# Side chain changes in a minibinder against WbuC

The target was a bacterial cupin fold metalloprotein, the WbuC cupin domain-containing protein.

Target sequence: MPDRLPGMLLCARPSLRLTMESHMKKLDVARLASLADEAAHSPRLRMNHNLHQELADPIQRLAIAMEPGTYIRPHRHLQTWELLTSLQGRFVVLNFDDEGTVIARAVLGEETSVLETPVASWHAVLSLDPGAVIFEVKHGPYAPFREEDFAPWSPAVDDVAGQQALMAWYRHAEVGQRWPGR

Starting minibinder sequence: SLEDEYVARFKELHKKEDEEGVMALFKEARKYPELNGSDEYLAVLYTILDDHEKKMQAKGKSYSIL

Co-folded model of the target and the binder:
Amino acid sequence: MPDRLPGMLLCARPSLRLTMESHMKKLDVARLASLADEAAHSPRLRMNHNLHQELADPIQRLAIAMEPGTYIRPHRHLQTWELLTSLQGRFVVLNFDDEGTVIARAVLGEETSVLETPVASWHAVLSLDPGAVIFEVKHGPYAPFREEDFAPWSPAVDDVAGQQALMAWYRHAEVGQRWPGR
Amino acid sequence: SLEDEYVARFKELHKKEDEEGVMALFKEARKYPELNGSDEYLAVLYTILDDHEKKMQAKGKSYSIL
């Protein structure tokens, strides 16, 4: 450990210590652009920027850059609601019932500014624009997905044709519909 | 074929648990956009990346989104 403790007299780097603990955290225009670029060049076409400092944080809050080709498998969070807004670009957000029927649809960054999915609700997200960035808030701590947290009718990680078909359907899916590829 | 060569190379690196090698190979493969038209190639790539993500989650070092 270094001889100097955080906050001790601020003798060496006062502004640095303020940045670590007391400063406003910002996602400025330059960071959103770089985050979107990182996502476009990543193998999974997504990249997150966490404002929370650790996975144990009781309030998870993060930006996620996603491409139109980014597959978000229909899934649920048993312990939390999920508040979503767009920072740039547009997103389709779908809620499903337990049988995979669409029960709600919204387009963030178009007619909807902010939405919240209920605790344990089945949902999926599709980016409509290259370089889009969505912002998410949910109850922590972070919980890894279990296999049962994914919709059993949805394409698995290795079903590339199924994923593409489902994402094409996400774009146009209406309340009352089920994916015909089930 | 180009797809078969990359599939074999990704599988070998994954079998060896060479995670840095997988990422380096992905950066190389990006130079060939025709690979993105191959469902076989993408299925292998996505499976390897999913396996890696699961390992990182077990170590508390990764984050699933949305």

All structures and outcomes described here were predicted by computer, and none was measured in the laboratory.

Trial 1. The change Phe26Tyr was predicted to destabilize the complex relative to the starting design, which remained the baseline. Phe26, in the binder's second helix, rested against target Ser42 and Pro43. Tyrosine kept both contacts and added a hydroxyl that made no new hydrogen bond to the target. An unpaired polar group can be costly at an interface, though the unchanged contacts gave no firm explanation.

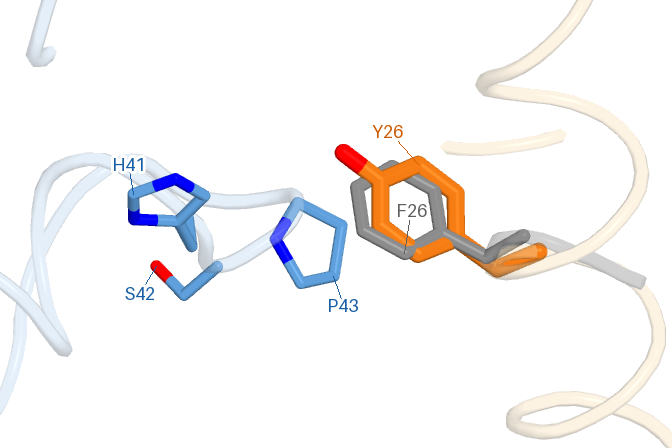
Phe26Tyr beside target His41, Ser42 and Pro43, with the old side chain in gray, the new one in orange and target residues in blue. These views use one predicted model apiece and draw its polar contacts as dashes; a bond that most other predictions lack is treated as absent in the text.

Trial 2. Leu49Ile was predicted to stabilize the complex and became part of the baseline. In the binder's fourth helix, either side chain lay against target Pro43 and Arg44, so the differences arose nearby. Binder Phe26 gained contact with target His41, binder Leu45 reached target Pro43, and binder Asp50 formed a salt bridge with target Arg44, while binder Tyr46 lost touch with target Val157. Isoleucine branches closer to the backbone than leucine, which may have adjusted how the helix sat in this particular sequence.

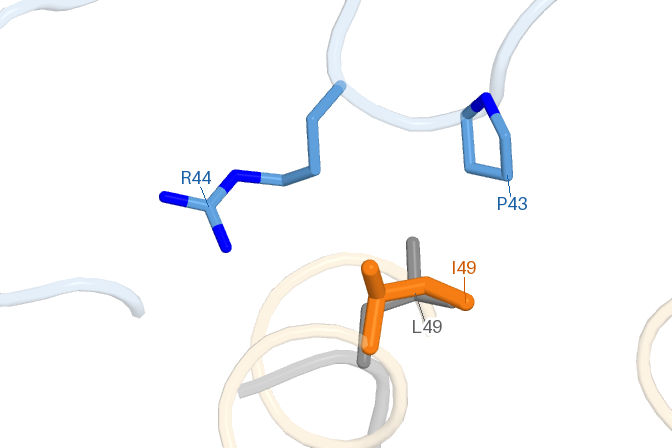
Leu49Ile with target Pro43 and Arg44.

Trial 3. Together, Tyr46Leu, Glu53Trp, Gly60Leu and Leu66Pro were predicted to destabilize the complex severely. In the baseline, binder Tyr46 touched target Val160, binder Glu53 formed salt bridges with target Arg44 and Arg46, and binder Gly60 grazed target Leu55. The binder's last residue, Leu66, nestled among target Ile64, Met66, Ile72, Val125 and Ile134, with backbone hydrogen bonds to target His75 and His77. The variant could not be placed reliably on the target. It had lost an acid and gained a backbone-restricting proline, but no single change could be blamed.

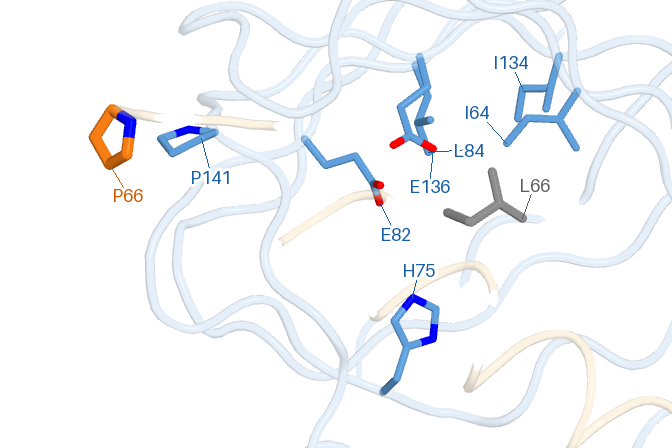
Leu66Pro, overlaid on the baseline pose, near target Ile64, His75, Glu82, Leu84, Ile134 and Glu136.

Trial 4. Combining Phe26Arg, Tyr46Phe, Glu53Trp and Ile65Tyr was predicted to destabilize the complex greatly, leaving no dependable binding arrangement. Arginine put a charge where binder Phe26 had covered target His41, Ser42 and Pro43, and tryptophan again removed the acid facing the target arginines. Binder position 46 lost its hydroxyl, and binder Ile65, a loop residue touching target Phe145, became bulkier. Any of these could have contributed.

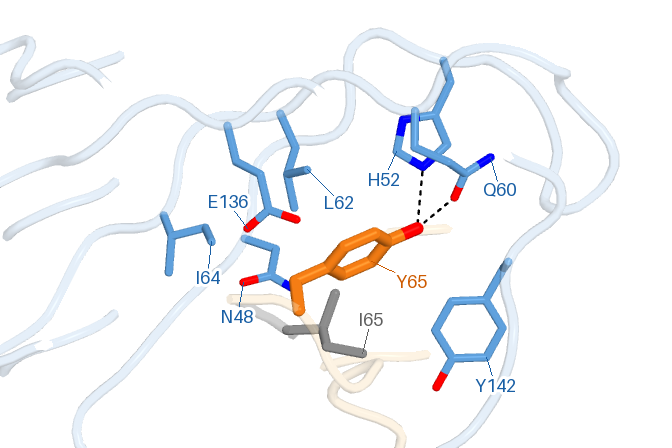
Ile65Tyr with target residues including Asn48, Leu62, Ile64, Glu136 and Tyr142.

Trial 5. Leu66Phe left the predicted stability about the same and was not kept. The binder shifted, and phenylalanine touched target Pro43 in place of the hydrophobic pocket and histidines that had held leucine. Binder Gln57 gained contact with target Pro144, while binder Asp50 lost its salt bridge to target Arg44. The rigid ring may have fitted the pocket less readily than an aliphatic chain, so a similar outcome concealed a different way of sitting on the target.

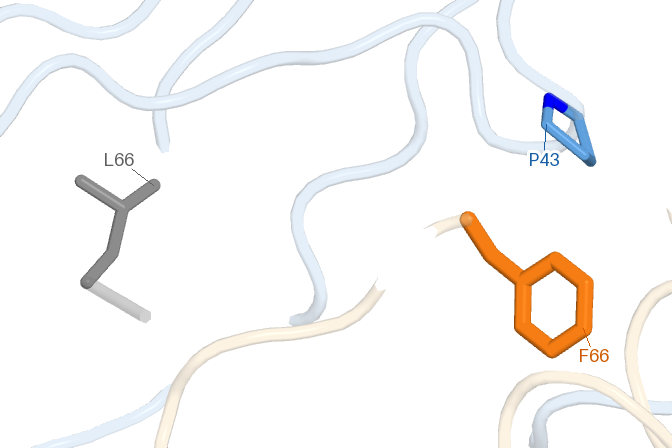
Leu66Phe near target Pro43, with the baseline binder overlaid on the variant's pose.

Trial 6. With Ser64Gln, the complex was predicted to be about as stable as before, and the baseline stood. Serine, in the binder's terminal loop, only brushed target Arg46, Asn48 and Ile64. Glutamine stayed in light contact with the first two, and its longer reach produced no new hydrogen bond to the target.

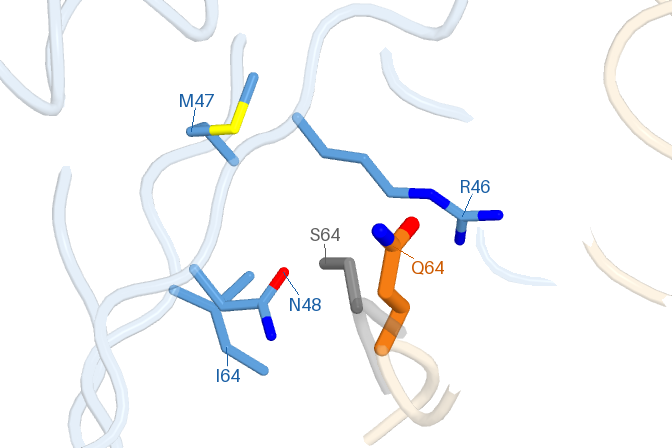
Ser64Gln alongside target Arg46, Met47, Asn48 and Ile64.

Trial 7. Glu53Leu alone was predicted to destabilize the complex strongly. From the binder's fourth helix, glutamate had paired with target Arg44 and Arg46, whereas the leucine variant found no convincing position. Leucine suits a helix well but cannot offset a positive charge, which pointed to the missing carboxylate as the cause. The same loss may have contributed in trials 3 and 4.

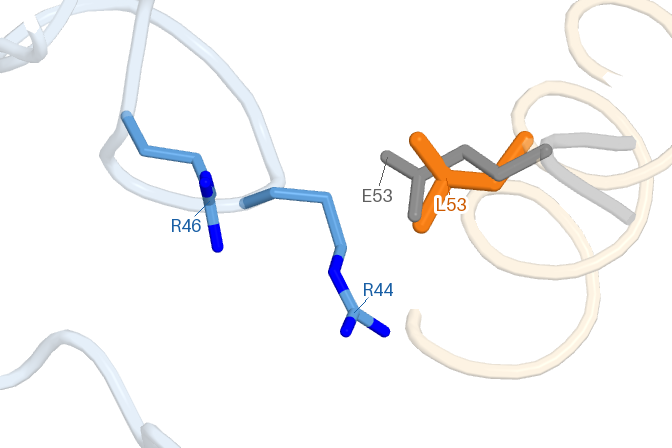
Glu53Leu with target Arg44 and Arg46.

Trial 8. Asp50Gly was also predicted to destabilize the complex by a wide margin. Binder Asp50 had formed a salt bridge with target Arg44 and touched target Val157, and without it the binder's placement became uncertain. Glycine removes the side chain and tends to loosen a helix, so lost contacts, a less steady fourth helix or both could have been responsible.

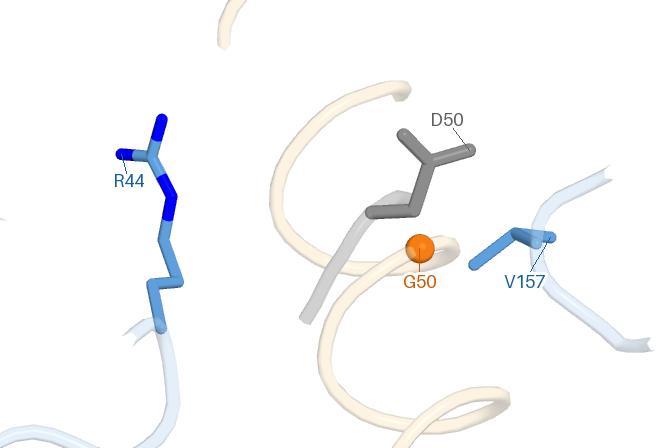
Asp50Gly beside target Arg44 and Val157.

Trial 9. For Arg30Glu, the prediction was a sharply destabilized complex. Arg30, in the binder's second helix, had lain against target His41 and hydrogen bonded to its backbone. No trustworthy arrangement emerged with glutamate, which is shorter, oppositely charged and unable to donate a hydrogen bond to a backbone carbonyl. This site seemed to call for a long donor side chain.

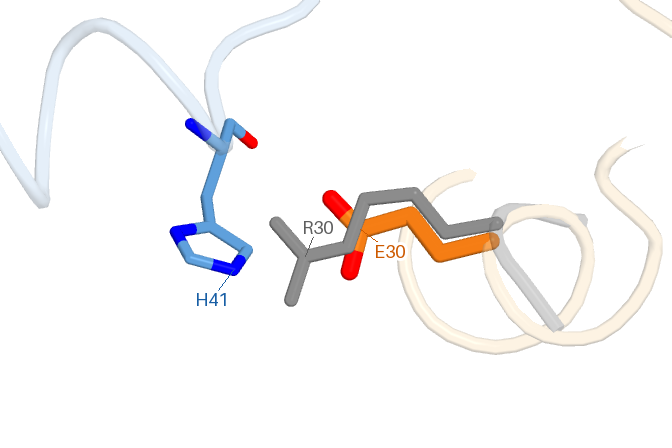
Arg30Glu, overlaid on the baseline pose, next to target His41.

Trial 10. Lys54Arg was predicted neither to stabilize nor to destabilize the complex appreciably, so lysine stayed. In the binder's fourth helix, lysine had only just reached target Glu147, whereas arginine formed a salt bridge with it. The new pair brought no clear benefit, perhaps because pairing the charges did little more than repay the cost of displacing water from them.

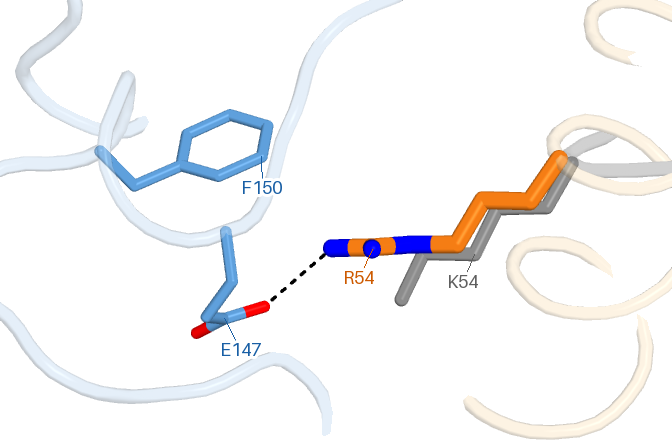
Lys54Arg with target Glu147 and Phe150.

Trial 11. The change Leu42Asn was predicted to destabilize the complex and was dropped. Both side chains touched target Val160 from the binder's fourth helix, but a polar amide was probably a poorer partner for valine's methyl groups. Farther along the helix, binder Glu53 also lost its salt bridge to target Arg46.

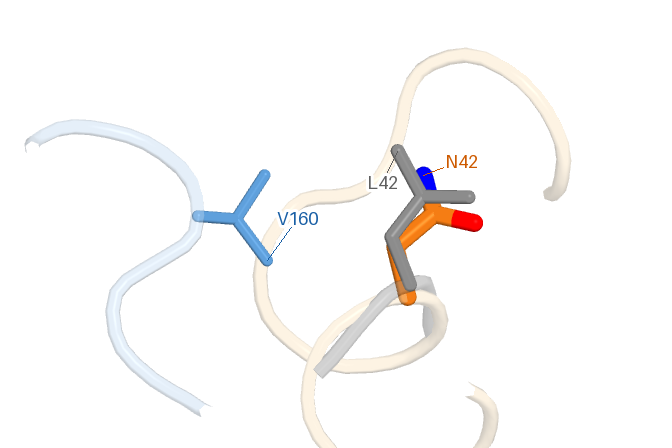
Leu42Asn next to target Val160.

Trial 12. Met23Leu, Arg30Phe, Leu42Asn and Gly60Asp, made together, were predicted to destabilize the complex heavily, and the binding geometry was left unresolved. Binder Met23 had rested on target Pro43, and binder Gly60 had lightly touched target Leu55. The set also removed the arginine that bonded to target His41 and repeated the polar change beside target Val160. Trials 9 and 11 made those last two plausible causes, without showing their shares here.

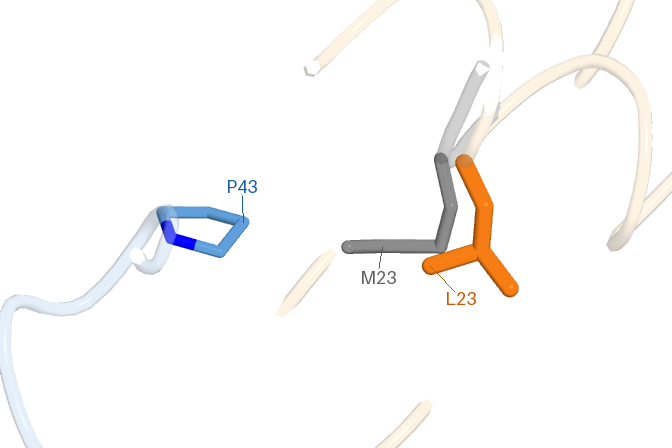
Met23Leu, overlaid on the baseline pose, beside target Pro43.

Trial 13. Together, Glu19Phe, Phe26Tyr, Ile49Leu and Glu53Asp were predicted to stabilize the complex, and all four passed into the baseline. Binder position 19 had no consistent target contact before or after. Binder Tyr26 gave up contact with target His41 but stayed against Ser42 and Pro43, now with a hydrogen bond to the Ser42 backbone. Binder Leu49, restored to its starting identity, still met target Pro43 and Arg44. The shorter binder Asp53 kept the salt bridge to target Arg44 but not to Arg46. Elsewhere, binder Tyr46 regained target Val157, binder Gln57 reached target Pro144, and binder Asp50 lost its salt bridge, suggesting that this bridge alone did not explain trial 8. No single change could be credited. Tyr26 had been unfavorable alone, and leucine had earlier been the poorer choice at position 49, so their effects probably depended on the surrounding sequence.

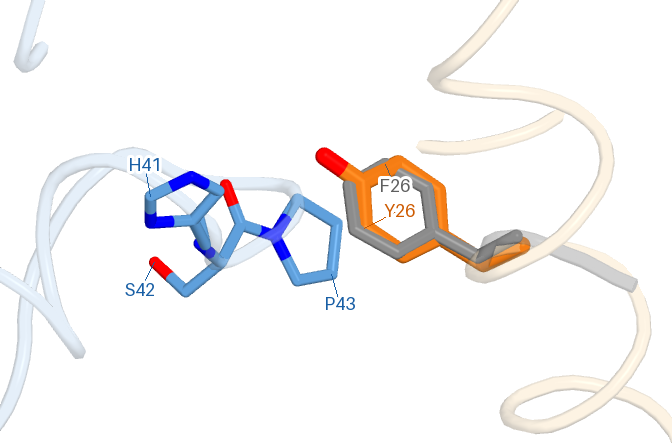
Phe26Tyr with target His41, Ser42 and Pro43.

Trial 14. Leu66Met made little difference to the predicted stability of the complex, and leucine was retained. Methionine kept the contacts with target Ile64, Met66, Ile72, Val125 and Ile134 and the backbone hydrogen bonds to target His75 and His77. It lacked the baseline's contact with target Glu136 and its backbone bond to target His123. A flexible nonpolar chain apparently filled this pocket about as well as leucine.

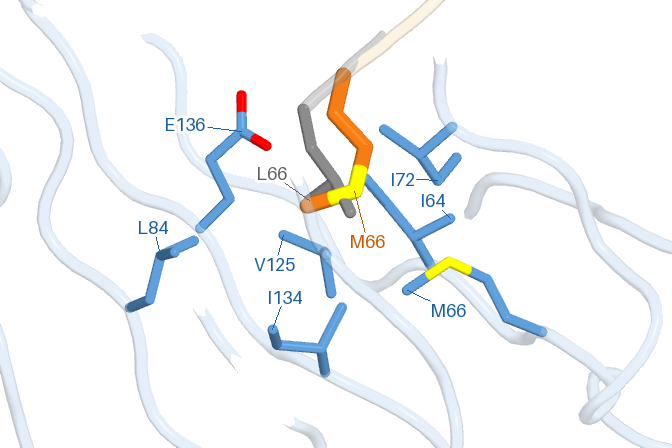
Leu66Met among target Ile64, Met66, Ile72, Leu84, Val125, Ile134 and Glu136.

Trial 15. Tyr46Gln was predicted to destabilize the complex drastically. Binder Tyr46 had spanned target Arg44, Val157 and Val160, and the glutamine variant could not be positioned with any certainty. A broad ring can cover valines and lie along an arginine, which a smaller polar side chain probably could not do as well.

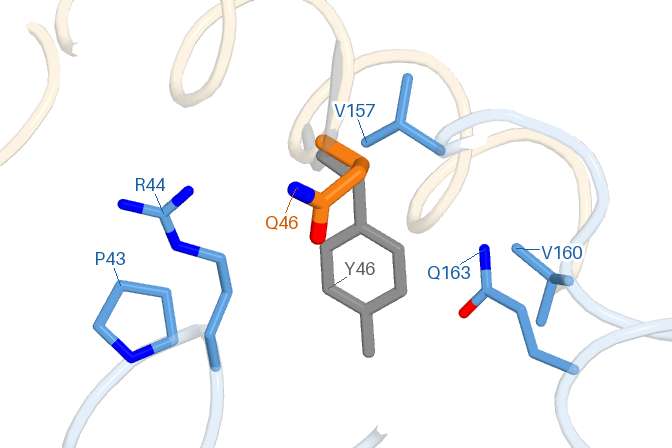
Tyr46Gln, overlaid on the baseline pose, near target Pro43, Arg44, Val157, Val160 and Gln163.

The best design came from trial 13 and differed from the start by Glu19Phe, Phe26Tyr and Glu53Asp. It was predicted to form a far more stable complex than the starting design, with a confidently modelled interface.

Final minibinder sequence: SLEDEYVARFKELHKKEDFEGVMALYKEARKYPELNGSDEYLAVLYTILDDHDKKMQAKGKSYSIL

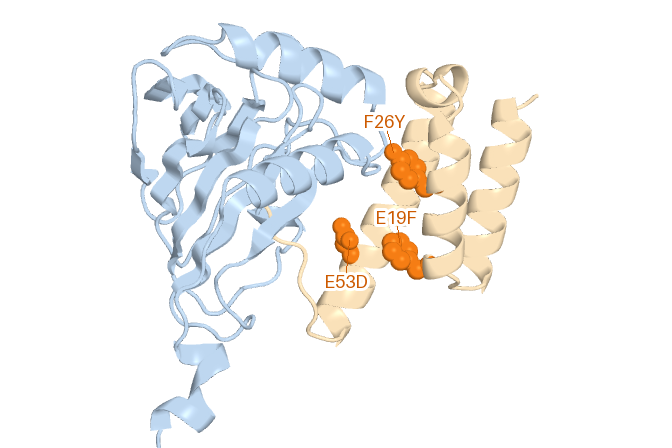
The whole final complex, with the target in pale blue, the binder in pale orange and side chains that differ from the start as orange spheres.

Overall, the predictions favored a binder that gripped the target stretch from His41 to Arg44. That meant arginine at binder position 30 for the His41 backbone, an acid at 53 for Arg44, and packing around Pro43 from Met23, an aromatic ring at 26 and leucine or isoleucine at 49. Toward target Val157 and Val160, they favored binder Leu42, Tyr46 and Asp50. Leucine or methionine at binder position 66 occupied the target's hydrophobic pocket, although phenylalanine fared similarly outside it, and the changes tried at binder positions 54 and 64 offered nothing extra. The predictions argued against reversing the charge at binder position 30, removing the acid at 53, placing glycine at 50, or putting polar amides at 42 and 46.